Q: The target is a glycosyltransferase family 2 protein, possibly just one domain of it, and the binder is a nanobody. Residues are numbered sequentially along each chain.

Target sequence: MISAVIPAYNEEETIADILERTKKFVDEIIVVDDASSDRTSLIARNLATKVIKNNKNLGQLRSLKRGFTFASGEIIVNLDADGEHNPEDIPKLIKPILENKANLVLGKRETVFIRPSERLIDYLVKLKTGIFYDSGTGFRALRRDLALRLKLEGLCVCGILVLEALKLGARITQIPITTNSSKRNRKILWSHIFQLFYVFKEMIYL

Starting nanobody: QVQLQESGGGLVQPGGSLRLSCAASGTTIRKRILGWYRQAPGKERELVASIFSKRYTIYAESVEGRFTISRDNVKNTLYLQMNSLKPEDTAMYYCRDYYTESWGQGTQVTVSS

Backbone model:
């Protein structure tokens, strides 16, 4: 069984299309609505297998971790509700797991418009690991047993998810994905500065 | 617990066709991730085709367009239709259920002139 875990916050304009397209490739869809103020939850309840609404905005990491605990599938696919990623790429992310070549597969974004603060985090991860990961990608597939062991201690997935997975002995690969025009989120820049604390903490004990 | 039994292997000429079957018992195969794998002499076991979700299929590049994976939920059976067979397709073919990590016993396919 394959589960999709989709965190969402104020995505009423895009969530229906993402859920309809994702349904073709997975057996269950779990939406974690991070206290949206629009119709995100209402729309999601008609299309998802399960909708989990947070009582307040907990952020991406806590929403993702919460969604993993409700997933029943042996393989979990995680993607954003904002239309940046194409669900039609899901089979490409699952294939290395089925081939037993990886337990975590990252959807590698085009590098042209990755924020400098995200690239700094990925560069620090490269210095420790020797590999340049797109650690801030919002599109990935992983084994459920790995997903349940991730603590996700930080402000965003950038650096942390990859470092925690490596510490757990995960085999990680990256697959190029297609990206659409994304809505830029400028507020993340300051959170990336605080994120460095969590990244350095994980790297010390790696 | 799922038990898997492969059949339909044999000796065939290049360009010929075979249909492999994998009968499942002990549970339903509906909503399972199922696949065909093969192991040629001196090589590691490789994915040939997989079916997951409702009807979504993945194929190895070497077999795409020639092989077709399918599932019959009433008969509780997985199939692999193999057309335009080549000598390189010679291997032991295994059925797998990804959930239980169960393997069948295998069925031999030999393509020779």
């Amino acid at each position: 069984m394959i589960s999709a875990v989709i965190p969402a916050y104020n995505e009423e304009e895009t969530i229906a299309d993402i859920l309809e397209r994702t349904k073709k490739f997975v057996d269950e869809i779990i939406v974690v609505d991070d206290a949206s103020s629009d119709r995100t939850s209402l729309i999601a309840r008609n299309l998802a297998t399960k909708v989990i609404k947070n009582n307040k905005n907990l952020g991406q990491l806590r929403s993702l971790k919460r969604g993993f605990t409700f997933a029943s599938g042996e393989i979990i696919v995680n993607l954003d509700a904002d239309g940046e990623h194409n669900p039609e790429d899901i089979p490409k992310l699952i294939k290395p797991i089925l081939e037993n070549k990886a337990n975590l597969v990252l959807g590698k974004r085009e590098t042209v418009f990755i924020r400098p603060s995200e690239r700094l985090i990925d560069y620090l991860v490269k210095l420790k690991t020797g590999i340049f990961y797109d650690s801030g990608t919002g599109f990935r597939a992983l084994r459920r047993d790995l997903a349940l062991r991730l603590k996700l201690e930080g402000l965003c997935v950038c650096g942390i998810l990859v470092l925690e997975a490596l510490k757990l002995g995960a085999r990680i690969t990256q697959i190029p994905i297609t990206t659409n025009s994304s809505k830029r989120n400028r507020k993340i820049l300051w959170s990336h500065i605080f994120q460095l604390f969590y990244v350095f903490k994980e790297m010390i004990y790696l | 617990q799922v038990q898997l039994q492969e059949s339909g292997g044999g000796l065939v000429q290049p360009g010929g066709s075979l249909r492999l079957s994998c009968a499942a018992s002990g549970t339903t195969i509906r909503k399972r991730i199922l696949g065909w794998y093969r192991q040629a002499p001196g090589k590691e076991r490789e994915l040939v085709a997989s079916i997951f979700s409702k009807r979504y299929t993945i194929y190895a590049e070497s077999v795409e367009g020639r092989f077709t994976i399918s599932r019959d939920n009433v008969k509780n059976t997985l199939y692999l239709q193999m057309n335009s067979l080549k000598p390189e397709d010679t291997a032991m073919y295994y059925c797998r259920d990804y959930y239980t990590e169960s393997w069948g016993q295998g069925t031999q396919v030999t393509v020779s002139s």

No lab measurement stands behind any of this: a prediction model supplies the structures, and its own score for the interface decides how each mutation is called. The starting design is the first baseline. Step one is Y99D, in CDR3, where the binder's Tyr99 lies against the target's Glu74. Beneficial, detrimental or neutral?

A: Beneficial, and by a large margin in the prediction. Asp99 leaves Glu74 and reaches the target's Met1, resting against it and hydrogen-bonding to its backbone through the side chain. Nearby, the binder's Ile33 also gains contact with the target's Leu98. A likely reason is that a short, charged side chain can satisfy a polar backbone group that Tyr99 left alone. Y99D joins the baseline.

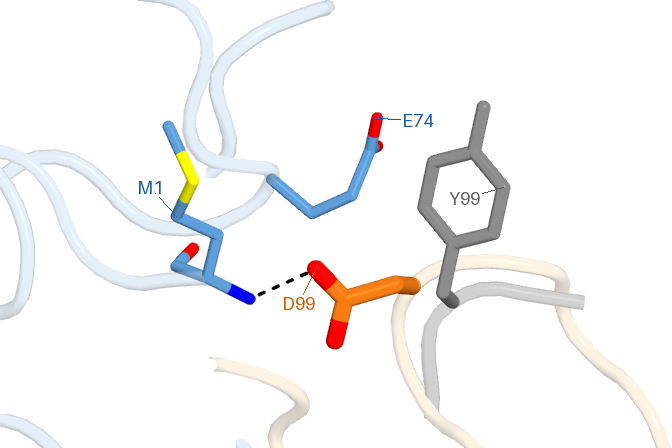
Y99D, with the old side chain in gray, the new one in orange, and the target's Met1 and Glu74 in blue. The close-ups each come from a single predicted structure, whose polar contacts are dashed; the discussion ignores those that don't recur across predictions.

Q: Next come two CDR1 mutations together, K31N and R32H. Lys31 pairs backbone to backbone with the target's Met1 and lies against its Asp27, while Arg32 only grazes Met1. Suppose both were introduced. What would happen to binding?

A: It would likely improve, by a plain but not dramatic step. Asn31 keeps the backbone pairing with Met1 but gives up Asp27, and His32 still only grazes Met1. The binder's Glu101 now sits close to the target's Glu74, a meeting of like charges that should not help. The contacts therefore don't explain the predicted gain, and the pair can't be split. Both mutations are carried forward.

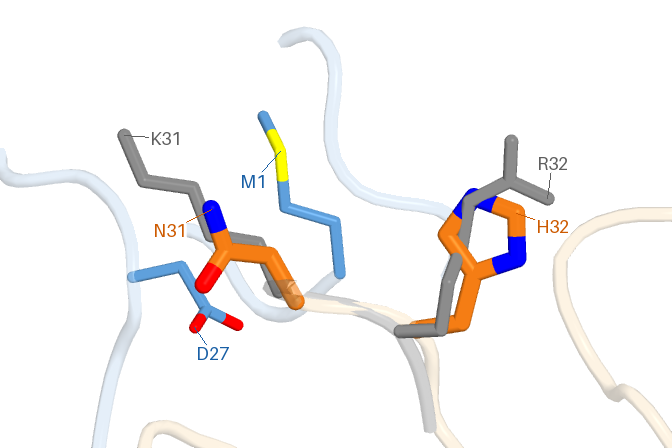
K31N and R32H in CDR1, shown with the target's Met1 and Asp27.

Q: Now CDR2, with F52L and Y56E. Phe52 rests on the target's Ile2, Pro91, Ile94 and Leu98, and Tyr56 on its Phe25 and Pro91. Is this pair an upgrade on the baseline?

A: No, a downgrade, and a large one by the model's reckoning. Leu52 keeps Ile2 and Ile94 but loses Pro91 and Leu98. Glu56 keeps Phe25 and loses Pro91. Between them, the binder's Ser53 drops its contact with Phe25 and its bond to the backbone of Val26, bonding to Asp27 instead. Probably a smaller side chain and a charged one cover this greasy surface less well, though the two effects can't be separated. The baseline stays as it was.

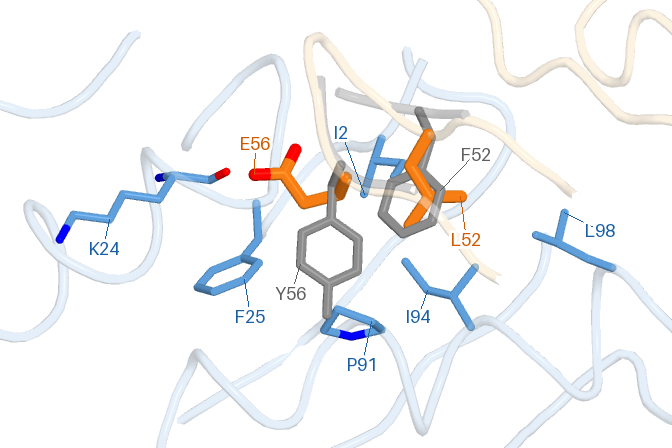
F52L and Y56E in CDR2, shown with the target's Ile2, Lys24, Phe25, Pro91, Ile94 and Leu98.

Q: Next is I58L, late in CDR2. Ile58 rests against the target's Lys95. Which label fits: beneficial, detrimental or neutral?

A: Neutral, as far as the prediction can tell. Leu58 rests against Lys95 just as Ile58 did. The two side chains are equally greasy and the same size, which probably explains why so little changes. The baseline keeps Ile58.

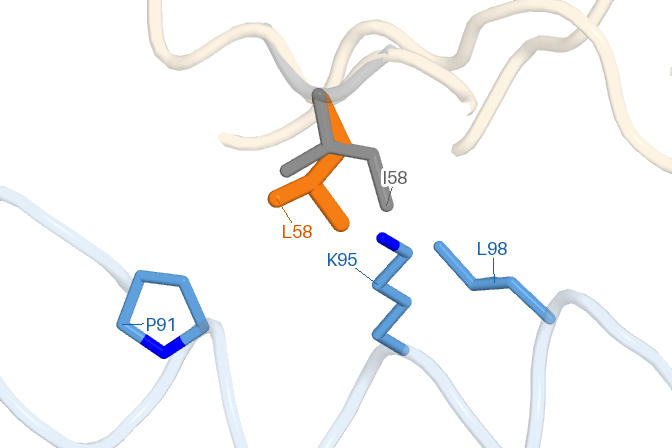
I58L, shown with the target's Pro91, Lys95 and Leu98.

Q: What if CDR3 goes back, with D99Y on the current baseline? Asp99 bonds to the backbone of the target's Met1 and touches both Met1 and Glu74. What would happen to binding?

A: It would probably weaken, and the predicted drop is large. Tyr99 lies against Glu74 and bonds to it through its own backbone, but Met1 is lost. The binder's Asn31 also loses its backbone pairing with Met1, and Phe52 its contact with Leu98. Ile58 gains Pro91, and Glu101 is no longer crowded by Glu74, yet neither makes up the difference. As in the first step, the likely reason is that Tyr99 doesn't replace Asp99's polar hold on Met1. Asp99 stays.

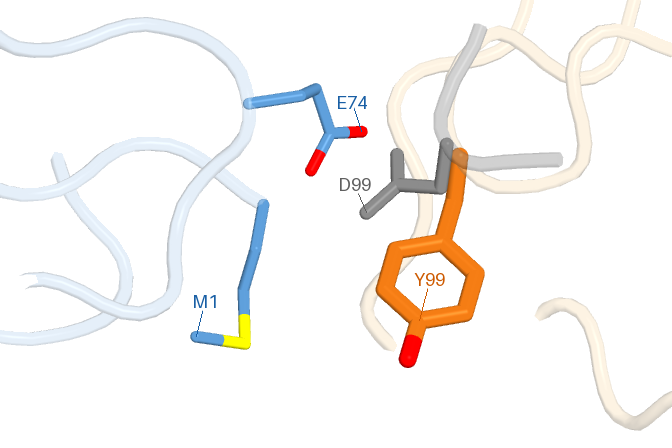
D99Y, shown with the target's Met1 and Glu74.

Q: I33V trims a CDR1 side chain that touches the target's Met1, Ile2, Ile75 and Leu98. Is it an upgrade?

A: No, a downgrade, of plain size in the prediction. Val33 still reaches Met1, Ile2 and Leu98 but no longer Ile75, and the binder's Asp99 loses its contact with Glu74. The smaller side chain probably fills this greasy spot less completely. The baseline keeps Ile33.

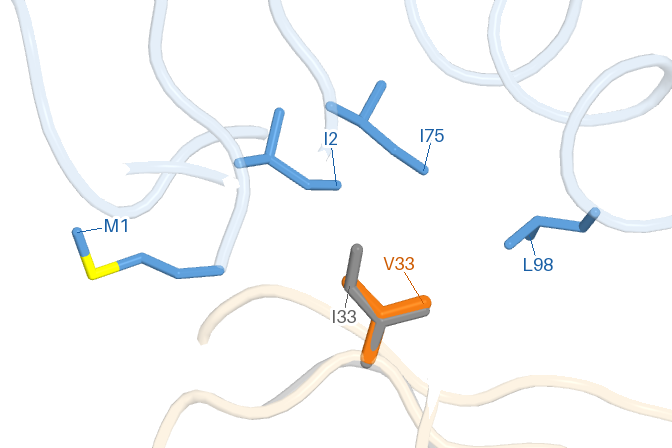
I33V, shown with the target's Met1, Ile2, Ile75 and Leu98.

Q: Here are S50K, at the start of CDR2, and D99I, in CDR3. Ser50 just brushes the target's Leu98, and Asp99 holds the backbone of Met1 while touching Met1 and Glu74. Choose a label for the pair.

A: Detrimental, strongly so by prediction. The model no longer settles on one way for the nanobody to sit, so no new contacts can be read for Lys50 or Ile99. Ile99 has no polar side-chain group to bond with Met1, and Lys50 brings length and charge to a tight spot. Either could be responsible, or both. Neither is carried forward.

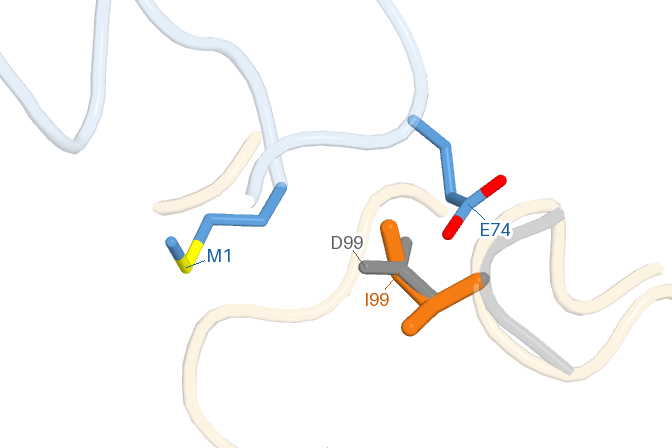
D99I, laid onto the earlier design's pose, with the target's Met1 and Glu74.

Q: Back to position 58, this time with I58V. Ile58 rests against the target's Lys95. Suppose it were shortened to valine. What would happen?

A: Binding would probably weaken, by a plain amount. Val58 loses Lys95 and merely skims Pro91 and Leu98, while the binder's Ile33 loses its contact with Leu98. Leucine, the same size as isoleucine, was predicted to be neutral here, so the shorter reach of valine is the likely problem. Ile58 remains in the baseline.

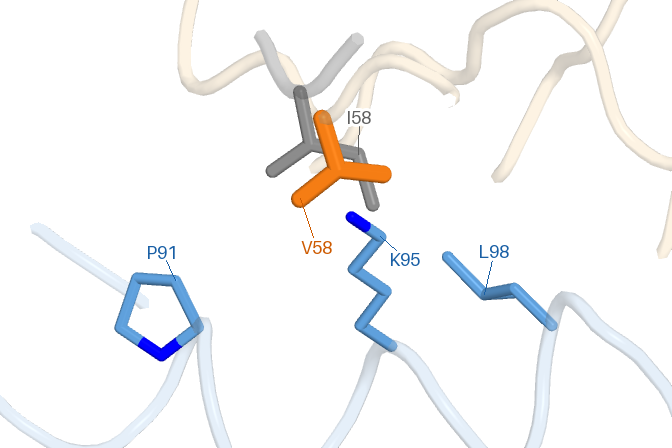
I58V, shown with the target's Pro91, Lys95 and Leu98.

Q: Three mutations arrive together: S50N and S53G in CDR2, and E101L in CDR3. Ser50 brushes the target's Leu98. Ser53 touches Phe25 and Val26 and bonds to Val26's backbone. Glu101 forms a salt bridge with Arg143 but sits near the like-charged Glu74. Is the set an upgrade?

A: No, a downgrade, and a large one in the model's view. Again the predicted placement is too uncertain to read new contacts. Gly53 has no side chain to bond with, and Leu101 can't form a salt bridge, so polar anchors are probably lost. How much each mutation costs, Asn50 included, remains open. The baseline is unchanged.

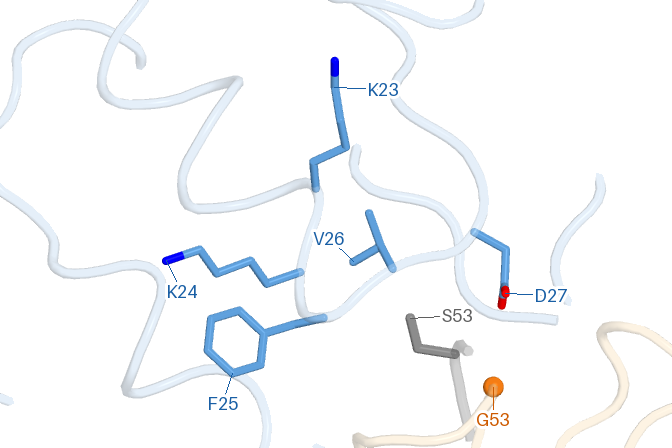
S53G, laid onto the earlier design's pose, with the target's Lys23, Lys24, Phe25, Val26 and Asp27.

Q: F52Y in CDR2 now comes with Y98W in CDR3. Phe52 covers the target's Ile2, Pro91, Ile94 and Leu98. Tyr98 lies against Glu74, Ile75 and Leu98 and hydrogen-bonds to Arg143. Beneficial, detrimental or neutral?

A: Detrimental, with a large predicted loss. Tyr52 keeps only Ile2 and Ile94. Trp98 touches Ile97, Leu98 and Arg143, but gives up Glu74, Ile75 and the hydrogen bond. The binder's Leu47 gains Leu98 while Ile33 loses it, and Ser53 loses both Phe25 and its bond to Val26's backbone. Swapping one aromatic for another evidently doesn't preserve these contacts, and the lost bond to Arg143 may matter. The pair can't be untangled, and the baseline holds.

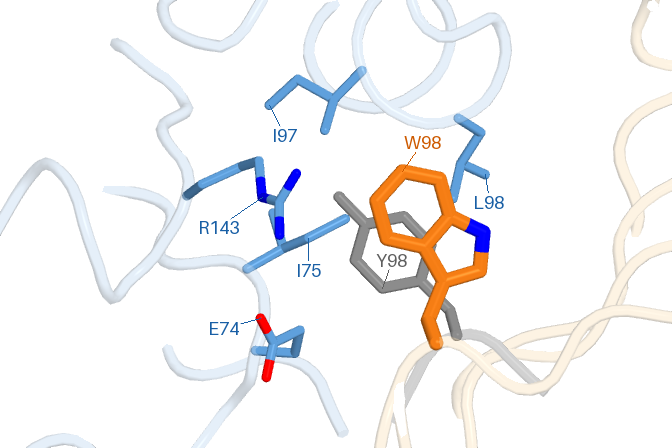
Y98W, shown with the target's Glu74, Ile75, Ile97, Leu98 and Arg143.

Q: The same two positions can also take smaller side chains, F52V and Y98I. The old residues touch what they did in the previous step. What would happen to binding?

A: It would probably weaken, plainly though not drastically. Val52 keeps Ile2 and Ile94 but loses Pro91 and Leu98. Ile98 keeps only Leu98, with no bond to Arg143. Around them, Leu47 gains Leu98 as Ile33 loses it. Ser53 trades its contact with Phe25 and its bond to Val26's backbone for a bond to Phe25's backbone, and Lys54's backbone bonds to Asp27. The likely cost is lost coverage together with a lost polar contact, shared in unknown proportion. Phe52 and Tyr98 stay.

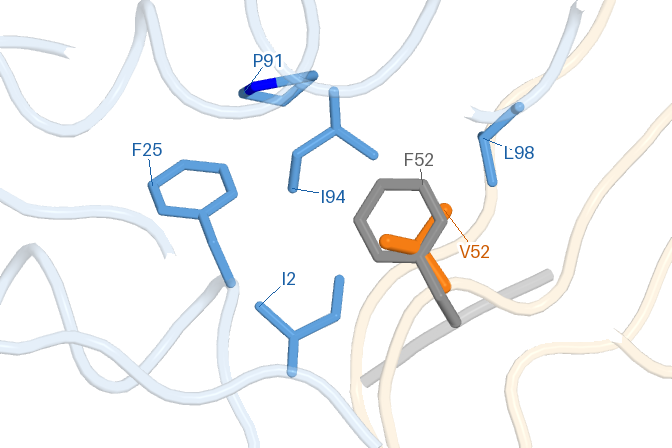
F52V, shown with the target's Ile2, Phe25, Pro91, Ile94 and Leu98.

Q: S50M tests position 50 by itself. Ser50 does little more than brush the target's Leu98. Is a longer, greasier side chain an upgrade?

A: No, a downgrade, and a severe one by prediction. The model finds no placement it trusts, so Met50's contacts can't be described. Since Ser50 touches so little, the trouble is probably the added bulk rather than a lost contact. The baseline keeps serine.

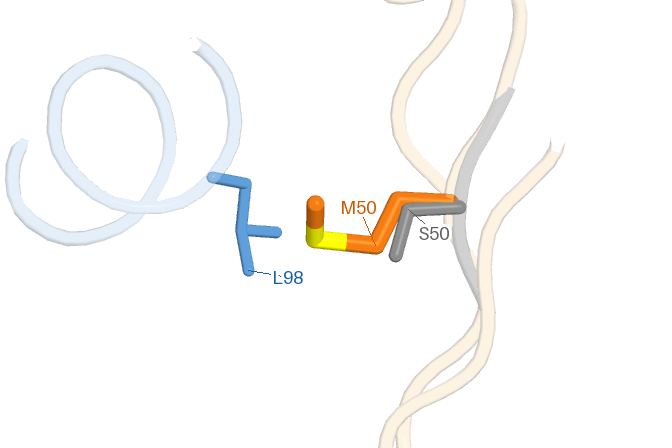
S50M, laid onto the earlier design's pose, with the target's Leu98.

Q: In CDR2, S53T and Y56F come together. Ser53 touches the target's Phe25 and Val26 and bonds to Val26's backbone, while Tyr56 lies on Phe25 and Pro91. Which label?

A: Detrimental, to a plain degree in the prediction. Thr53 touches Phe25, Val26 and Asp27 but no longer bonds to Val26's backbone. Phe56 keeps both of Tyr56's contacts. The visible loss is at position 53, so the missing bond is a plausible reason, but the pair alone can't prove it. Neither mutation is kept.

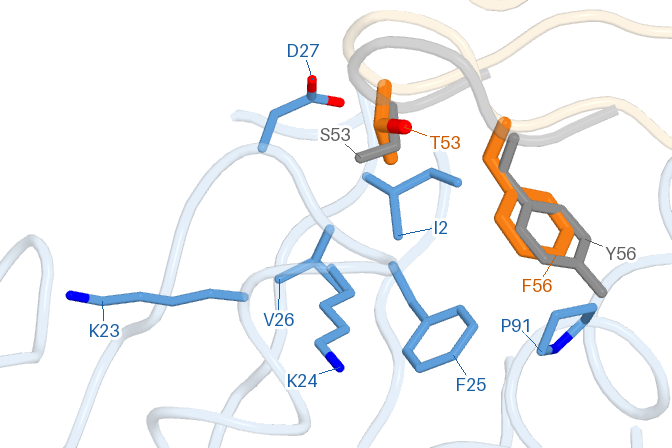
S53T and Y56F, shown with the target's Ile2, Lys23, Lys24, Phe25, Val26, Asp27 and Pro91.

Q: Y56F returns, now with F52I and T57S, all in CDR2. Phe52 covers the target's Ile2, Pro91, Ile94 and Leu98, Tyr56 covers Phe25 and Pro91, and Thr57 has no lasting contact. Suppose all three were introduced. What then?

A: Binding would likely improve, by a plain step. Ile52 keeps Ile2 and Pro91, Phe56 adds Lys24 to its two contacts, and Ser57 still touches nothing steadily. Elsewhere in the binder, Lys54's backbone bonds to Asp27, Arg55 meets Lys24, and Arg96 bonds to Leu98's backbone. Against that, Ser53 loses its bond to Val26's backbone and Asp99 its packing against Met1, while Glu101 moves away from Glu74. With gains and losses so mixed, the contacts don't single out a cause. All three mutations enter the baseline.

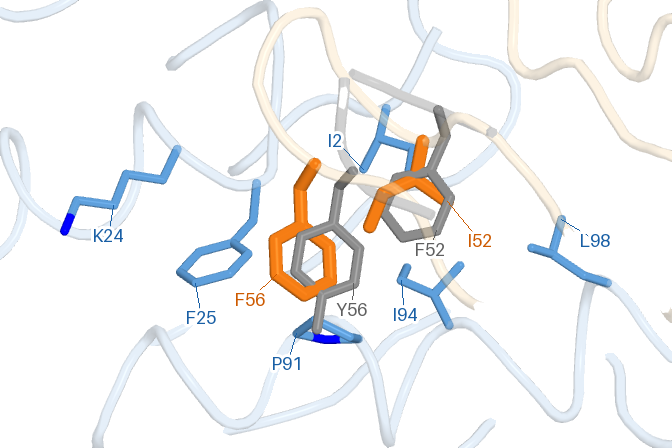
F52I and Y56F, shown with the target's Ile2, Lys24, Phe25, Pro91, Ile94 and Leu98.

Q: On this new baseline, I33R puts a charge in CDR1 where Ile33 touches the target's Met1, Ile2 and Ile75. Is that an upgrade?

A: No, a downgrade, and a large one as modelled. No trustworthy placement emerges, so Arg33's contacts are unknown. A long, charged side chain among greasy neighbors is the probable culprit. Ile33 stays.

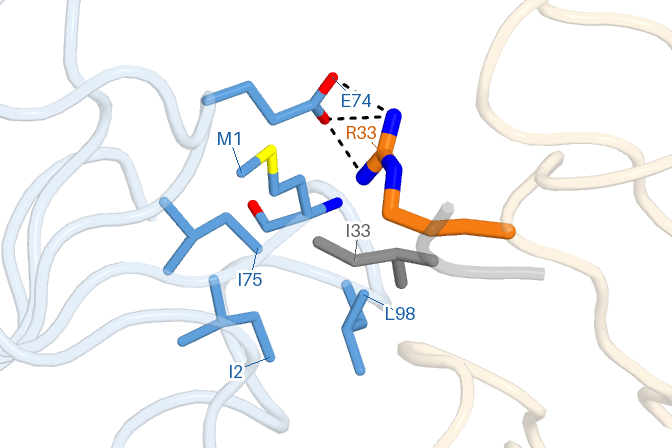
I33R, shown with the target's Met1, Ile2, Glu74, Ile75 and Leu98.

Q: S50I tries a branched, greasy side chain where Ser50 just brushes the target's Leu98. Beneficial, detrimental or neutral?

A: Detrimental, again by a large predicted margin. The placement is once more too uncertain to give Ile50 any contacts. As with methionine, extra bulk at a cramped position is the likeliest explanation. Ser50 stays in the baseline.

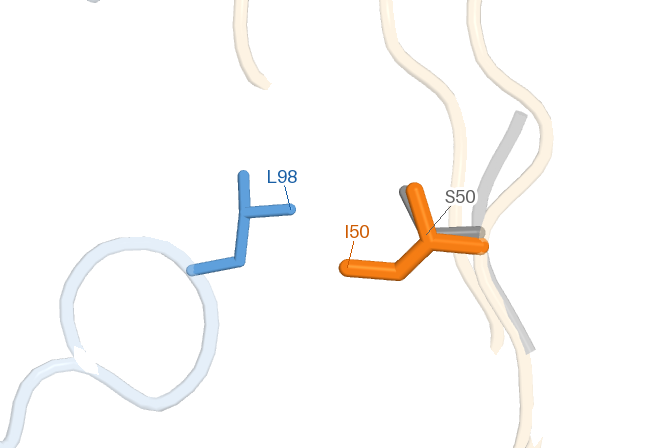
S50I, shown with the target's Leu98.

Q: Next come H32Y in CDR1 with S53Y and F56M in CDR2. His32 grazes the target's Met1. Ser53 touches Phe25 and Val26 and bonds to Lys24's backbone. Phe56 covers Lys24, Phe25 and Pro91. What would the three do to binding?

A: They would probably weaken it, by a plain amount. Tyr32 gains real contact with Met1 and Asp27, but Tyr53 only skims Asp27 and loses the bond to Lys24's backbone. Met56 swaps Lys24 for Ile94. The binder's Arg55 picks up Phe25 and Val26, including a bond to Val26's backbone. Asn31, however, loses its pairing with Met1, Ile33 loses Ile75, and Ile52 loses Pro91. Tyr53 may be too large for serine's place, but the three mutations can't be told apart. None is carried forward.

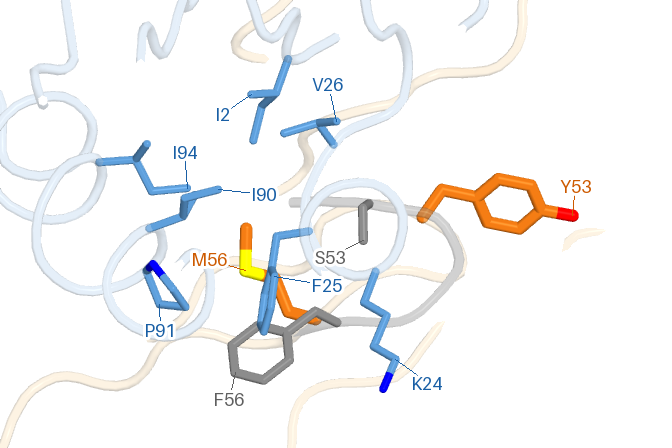
F56M and S53Y, shown with the target's Ile2, Lys24, Phe25, Val26, Ile90, Pro91 and Ile94.

Q: R55Q in CDR2 is paired with R96S in CDR3. Arg55 lies against the target's Lys24, and Arg96 bonds to Leu98's backbone. Is removing both charges an upgrade?

A: No, more of a sidegrade, with almost no predicted change. Gln55 still lies against Lys24, while Ser96 has no steady contact and the bond to Leu98 is gone. Either that bond is worth little or two small effects cancel. The baseline keeps both arginines.

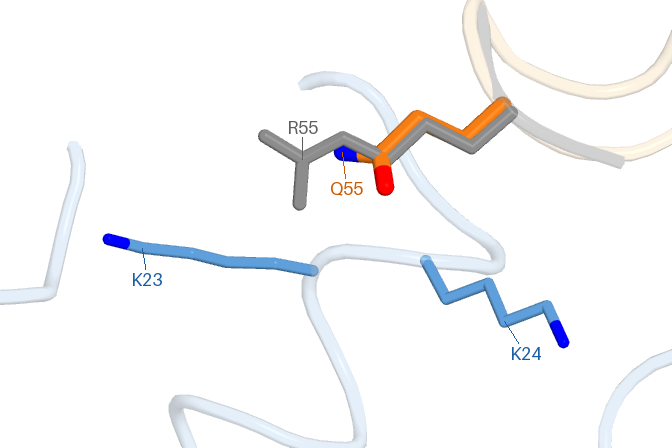
R55Q, shown with the target's Lys23 and Lys24.

Q: Which design comes out best overall, and how does it differ from the start?

A: The best is the baseline set by the F52I, Y56F and T57S step, which also carries Y99D, K31N and R32H. It is predicted to be far better than the starting nanobody, though whether it really binds is unknown.

Final nanobody: QVQLQESGGGLVQPGGSLRLSCAASGTTIRNHILGWYRQAPGKERELVASIISKRFSIYAESVEGRFTISRDNVKNTLYLQMNSLKPEDTAMYYCRDYDTESWGQGTQVTVSS

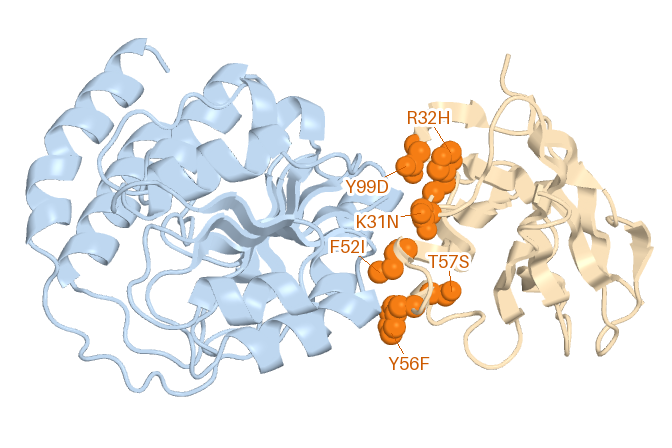
The whole final complex, with the target in pale blue, the binder in pale orange, and the side chains that differ from the start as orange spheres.

Q: So what does this target want from a binder?

A: The predictions favor a greasy core with a few polar anchors around it. At position 33, isoleucine suits the target's Met1, Ile2 and Ile75: valine was worse and arginine much worse, each tested alone. Position 58 wants a greasy side chain of isoleucine or leucine size, since valine falls short. Position 50 should stay small, because methionine and isoleucine each did great harm by themselves.

Position 99 favors aspartate, whose side chain holds the backbone of Met1. Tyrosine there was much worse in both direct comparisons. Tyr98 and Glu101 both engage Arg143 and look worth keeping, but their replacements were only tried alongside other mutations.

Position 52 accepts phenylalanine or isoleucine against Ile2 and Pro91. Leucine, valine and tyrosine appeared only in losing combinations, so their own cost is uncertain. Position 56 carries an aromatic ring over Phe25 and Pro91 in every baseline, while glutamate and methionine fared worse in company. Serine at 53 seems to suit the bend around Lys24, Phe25 and Val26, and glycine, threonine and tyrosine all came with losses, again never alone.

Asn31 and His32 are favored as a pair, for reasons the contacts don't show. Positions 55 and 96 look tolerant, at least when changed together. Above all, avoid bulk at 50, charge at 33, and any change at 99 that gives up the hold on Met1.